# Shaping a minibinder against a HIT domain-containing protein

The target is a HIT domain-containing protein from Mycoplasmatota.

Target sequence: MTIFQKIINREIPANIVYEDEKIIAILDISPVTTGHTLVIPKEFSRNIKDIKKENLNYLMSKTQDIALALIEKLDVDGFKININNENSSGQEVFHTHIHIIPTQTTKDINIKELKFSL

Starting binder: SEAERIRYDYYLIFKYLAKMFGVEDMLPLVVEFLNNPGDTAIPERIRQELKPRISEEQLNIFMRAVEDYIEDQ

In silico complex, binder last:
Amino acid sequence: MTIFQKIINREIPANIVYEDEKIIAILDISPVTTGHTLVIPKEFSRNIKDIKKENLNYLMSKTQDIALALIEKLDVDGFKININNENSSGQEVFHTHIHIIPTQTTKDINIKELKFSL
Amino acid sequence: SEAERIRYDYYLIFKYLAKMFGVEDMLPLVVEFLNNPGDTAIPERIRQELKPRISEEQLNIFMRAVEDYIEDQ
């Protein structure tokens, strides 16, 4: 039983930002950026190599809705969507999940002023 | 193997709980437990180390995960 199955079953706590009958969305406990969210289908599949197409379609549709709500609430202008499929791509939890990683426009800098000596 | 997969899944569960409860220094003892599920002294050590540091609810969640790993062996 994976960590996500235990979270879905409420056996361990999580910061839930959205939930319905088919998916749960939680904050990543080690976020890349503020609001880094995992969108997790409740029906088990290892990754998108074996998820049922109807579940993948629903998952992607909800990921769009959740991402747009997140960037509005966080007042940021962008996001990445990432799915790791197998260990070689960085998958550690073998239960399908989508990363939403909020992003913001970087600050302009004067690169010539960054050079220094040590 | 199925056993290595179960052990890795529980390592991730304990890593998550340890981070959430602020007890990441417990992970070496957790690894010892995961490698020696038949040693009944290790769960008691875990309980005693955690008891003064986290809430009763957090302790119950953590120790339930310990019992779940034992049951999955």

Every structure described here, and every gain, loss or tie in binding, is a computational estimate rather than a measurement.

## The surface around target I12, P13 and I29

Grafting Y8L+Y16K onto the starting binder is predicted to loosen its grip drastically. Binder Y16, on helix 1, lies against target I3, I7, I12 and I29 and hydrogen-bonds to the backbone of target P13, whereas binder Y8 only grazes target E92. The mutant cannot be placed reliably on the target. A charged lysine among isoleucines is the likely problem, though the two substitutions are not separated.

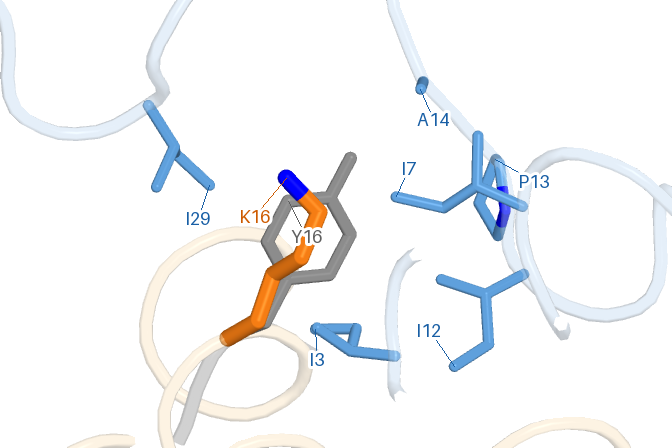
Y16K among target I3, I7, I12, P13 and I29, with the old side chain gray, the new one orange and target residues blue. Throughout, dashed lines are the polar contacts of just the one model drawn; only those that persist from model to model count as bonds in the text.

For K19R+I61P, the model expects binding to fall. Binder K19 rests on target I29 and S30, and arginine adds hydrogen bonds to both. On helix 4, proline meets target I12 and P13 just as binder I61 does. The contacts do not explain the loss, but proline lacks a backbone NH and may disturb the helix.

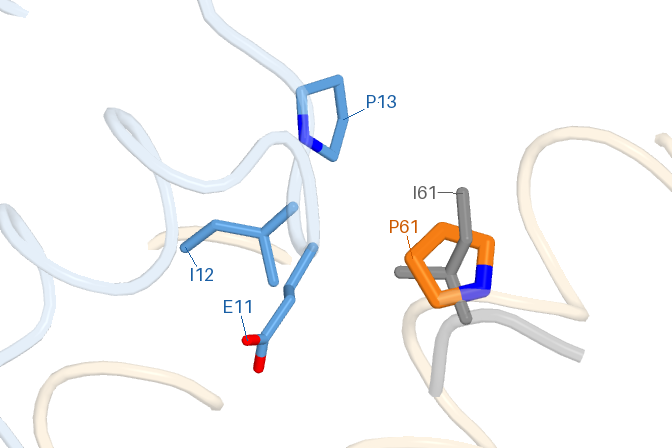
I61P beside target E11, I12 and P13.

The predicted grip of the M20F+V30T mutant tightens, and it replaces the starting binder as the current lead. Binder M20 touches target P13 and I29; phenylalanine keeps both and extends to target A14 and N15. Binder position 30, on helix 2, makes no lasting contact as either valine or threonine. The ring's broader coverage is the plausible source of the gain, although V30T may contribute indirectly.

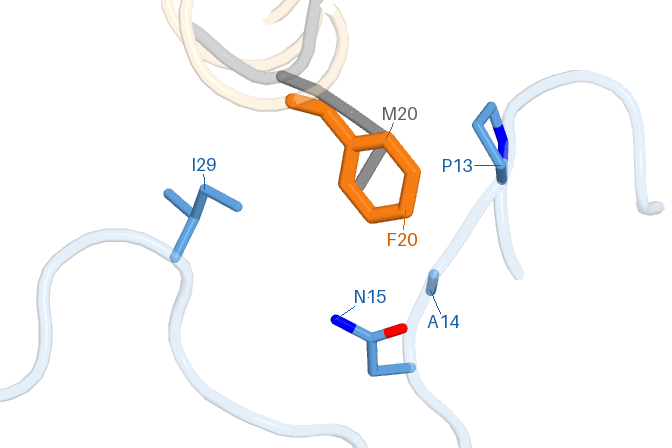
M20F beside target P13, A14, N15 and I29.

Adding K19H+I61V to the current lead weakens its modelled hold. Histidine hydrogen-bonds to the backbone of target I29 but gives up the lysine's contact with target S30. Valine, one carbon smaller than isoleucine, keeps target I12 but no longer reaches P13. Nearby, binder F20 loses target I29, while binder Y16 gains packing against target I7 and P13. The lost contacts may outweigh the new ones.

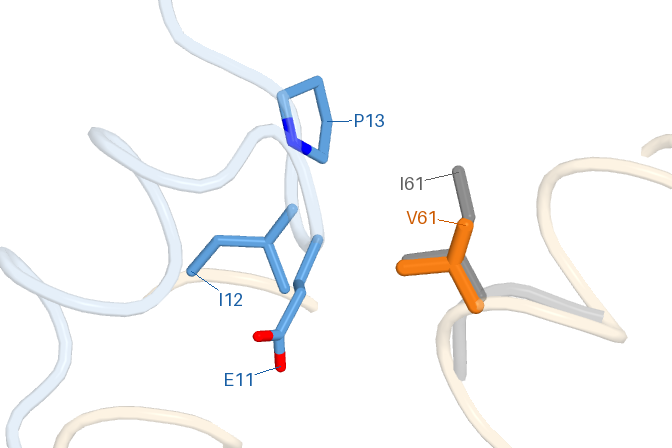
I61V next to target E11, I12 and P13.

## Target K6 and the N-terminal stretch

For A65Q, binding is expected to rise, and this mutant becomes the current lead. Alanine at this helix 4 position has no persistent contact with the target. Glutamine reaches across to lie against target K6 and I12 and hydrogen-bonds to K6, probably because its neutral amide is a good acceptor for the lysine. Helix 1 also adjusts: binder Y8 moves its hydrogen bond to the backbone of target E92, and binder L12 trades target E92 for V93.

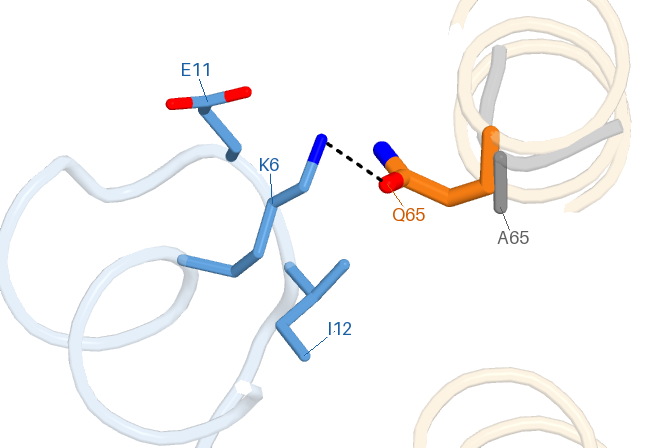
A65Q with target K6, E11 and I12.

The computed grip of the I13A+Y16D mutant loosens sharply, and no dependable bound arrangement emerges. Alanine removes most of the side chain that binder I13 sets against target I3 and K6. Aspartate replaces the tyrosine ring with a short, charged group facing target I3, I12 and I29. Both substitutions plausibly strip away nonpolar packing, and burying a carboxylate would add the cost of shedding its water.

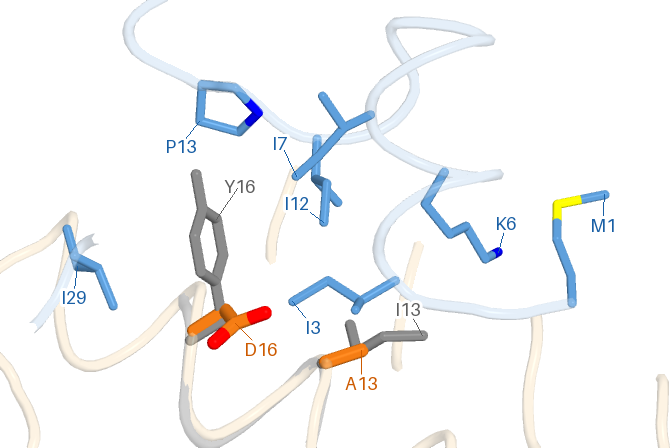
I13A+Y16D, laid onto the earlier design's pose, near target I3, K6, I7, I12, P13 and I29.

Introducing D9E+L12V leaves the predicted grip about the same, so the current lead stays. Binder D9 only brushes target M1 and T2, while the longer glutamate hydrogen-bonds to the M1 backbone. Valine at binder position 12 touches target I3 in place of V93. Either these contacts matter little or their effects cancel.

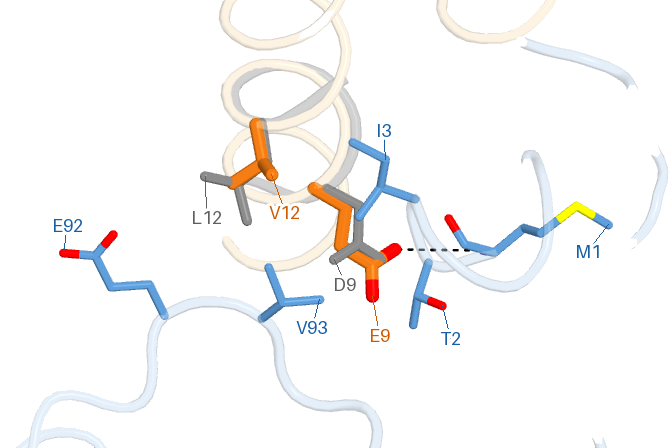
D9E+L12V near target M1, T2, I3, E92 and V93.

## The nonpolar patch and its rim

For Y16W+Q65L, the model expects weaker binding. Tryptophan keeps the hydrogen bond to the target P13 backbone and the packing against target I3 and I29, gaining I7, A14 and I26 but losing I12. Leucine still lies against target K6 and I12, yet cannot form the glutamine's hydrogen bond. That missing bond may explain the decline, but the bulkier ring could share the blame.

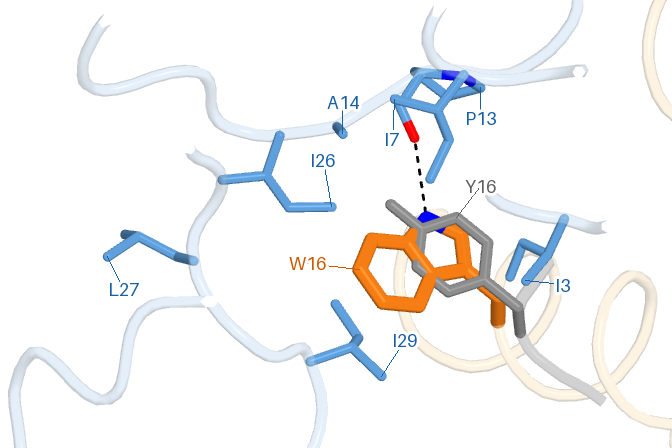
Y16W among target I3, I7, P13, A14, I26 and I29.

The modelled grip of the I61R+D68E mutant slackens. Arginine hydrogen-bonds to the backbone of target R10 but abandons the isoleucine's packing against target I12 and P13. At binder position 68, glutamate behaves like aspartate, forming a salt bridge with target K6 while sitting near the like-charged target E11. The lost nonpolar contact at position 61 is therefore the likelier cause.

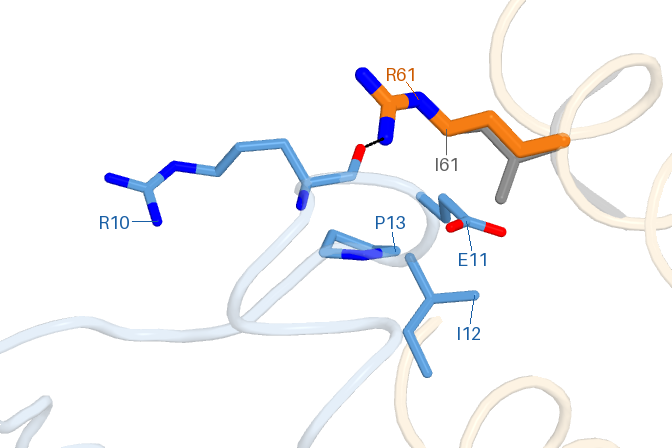
I61R beside target R10, E11, I12 and P13.

Placing D9N+Y16I on the current lead is predicted to weaken its hold. Asparagine engages more than aspartate does, hydrogen-bonding to the backbones of target M1 and I3. Isoleucine touches target I3, P13 and I29, but loses the tyrosine's contact with target I12 and its hydrogen bond to P13. Binder K19 also leaves target S30. This suggests that nonpolar character alone is not enough at position 16.

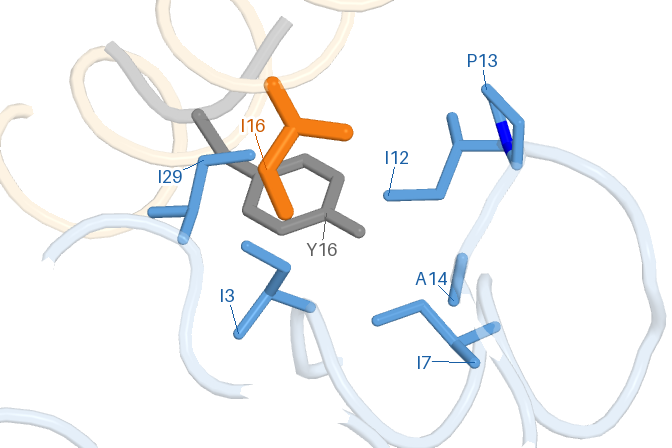
Y16I among target I3, I7, I12, P13 and I29.

For F20M+F21I, computed binding drops. Returning to methionine keeps target P13 and I29 but surrenders A14 and N15, and isoleucine fails to maintain the contact of binder F21 with target P13. Broad aromatic rings appear to suit this target loop, although the loss cannot be divided between the two positions.

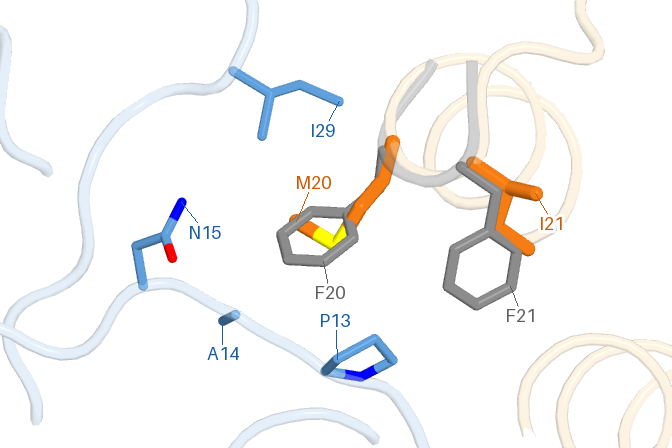
F20M+F21I beside target P13, A14, N15 and I29.

The predicted grip of the I13L+Y16L mutant weakens greatly. Leucine at binder position 13 retains target I3 and K6 and adds I12. At position 16, however, leucine touches only target I3, losing I12, I29 and the hydrogen bond to P13. It covers less of the patch than isoleucine does in D9N+Y16I, which may be why this loss is larger.

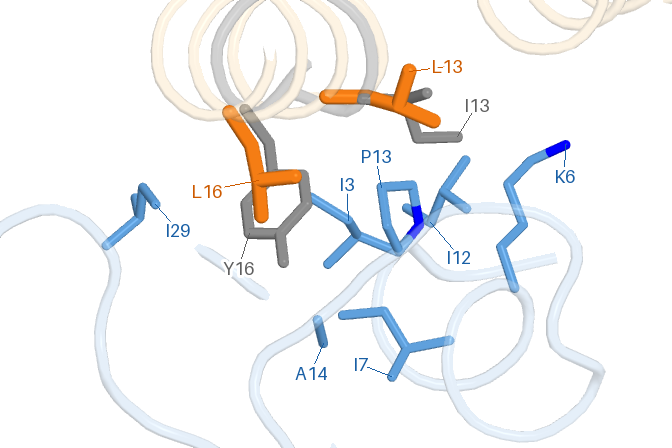
I13L+Y16L near target I3, K6, I12, P13 and I29.

Grafting F20Y onto the current lead leaves its modelled grip essentially unchanged, and F20 is retained. Tyrosine still covers target P13, A14 and I29, and replaces packing against target N15 with a hydrogen bond. The shared ring seems to be what counts; the hydroxyl may simply exchange a bond to water for one to the target.

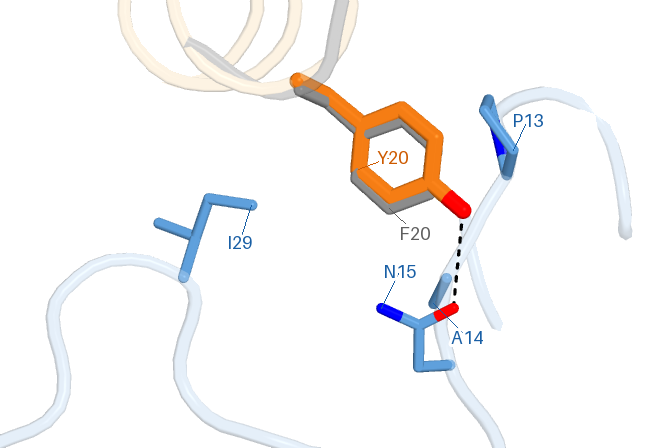
F20Y with target P13, A14, N15 and I29.

## The polar flanks at target K6 and E92

For Q65R, the model expects binding to decline. Arginine preserves the packing against target K6 and I12, and also touches target E11 and hydrogen-bonds to its backbone. However, it puts a positive charge beside K6, where glutamine offers a hydrogen bond. Repulsion and the lost bond probably outweigh the added contacts.

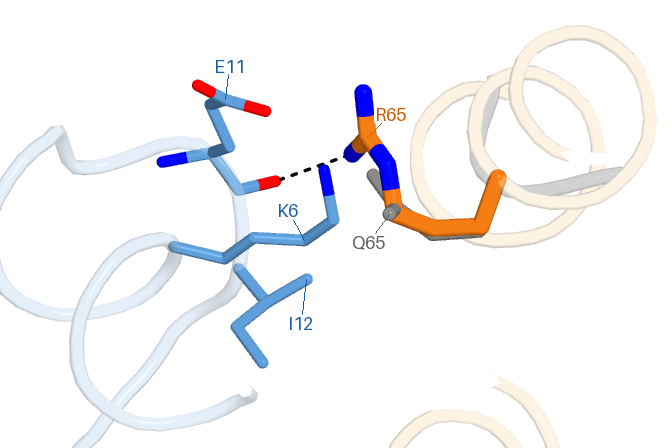
Q65R beside target K6, E11 and I12.

The computed grip of the Y10F mutant neither tightens nor loosens appreciably, and the substitution is not kept. Either ring only skims target K6, so the hydroxyl appears to contribute little.

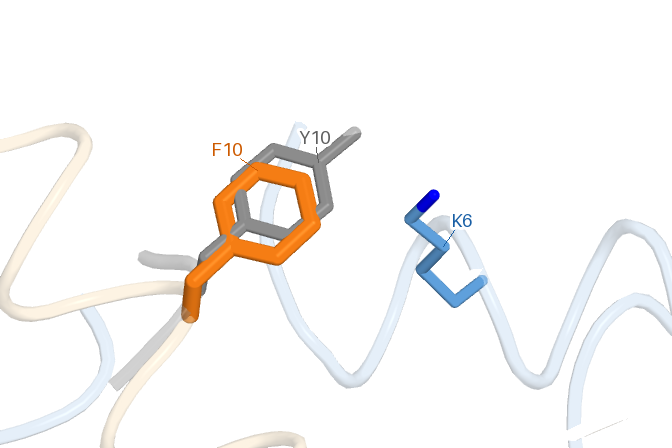
Y10F next to target K6.

Adding Y8K leaves predicted binding about level, and the current lead stands. Binder Y8 lies against target E92 and F94 and hydrogen-bonds to the E92 backbone, whereas lysine makes no sustained contact. Binder D9 gains packing against target T2, which might compensate, but the tyrosine's contacts may simply be dispensable.

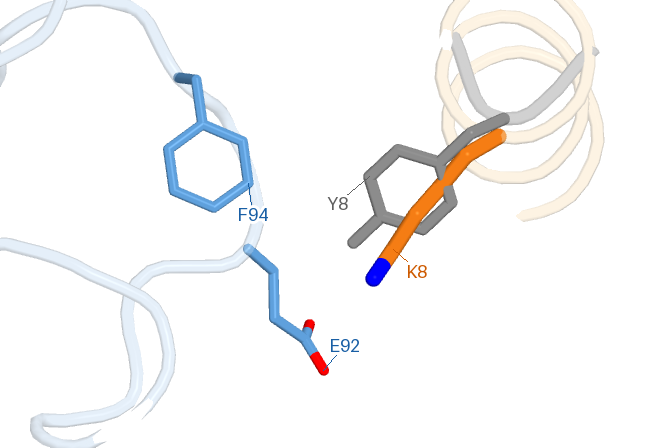
Y8K near target E92 and F94.

## The interface as a whole

The best design carries M20F+V30T+A65Q and is predicted to bind far better than the starting binder.

Final binder: SEAERIRYDYYLIFKYLAKFFGVEDMLPLTVEFLNNPGDTAIPERIRQELKPRISEEQLNIFMRQVEDYIEDQ

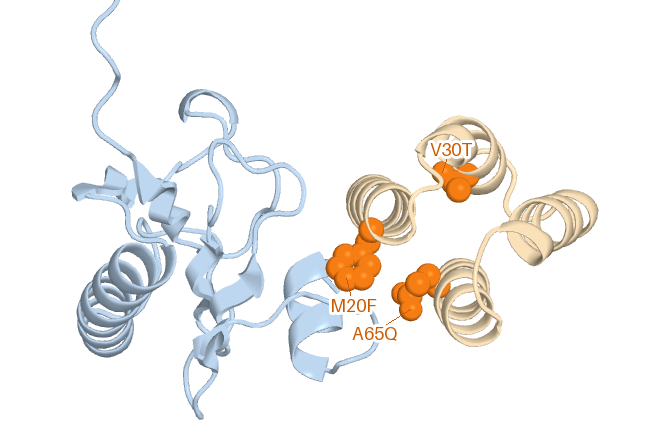
The whole final complex, with the target pale blue, the binder pale orange and the side chains that differ from the start as orange spheres.

The predictions favor a binder whose helices 1 and 4 cover the nonpolar patch of target I3, I12, P13 and I29. At its center they favor tyrosine at binder position 16, combining broad packing with a hydrogen bond to the P13 backbone. Every mutant that replaces it fares worse, although each carries a second substitution. Binder position 20 suits phenylalanine or tyrosine, while binder I13, L17, F21 and I61 supply the surrounding nonpolar contacts.

Beside target K6, the predictions favor a neutral hydrogen-bond acceptor, glutamine, at binder position 65, with binder D68 providing a salt bridge. Binder positions 8, 9, 10 and 12 tolerate the substitutions tried. The changes to avoid appear to be charged or aliphatic side chains at position 16, a positive charge at 65, losing the rings at 20 and 21 together, and replacing I61 with proline or a smaller or charged residue.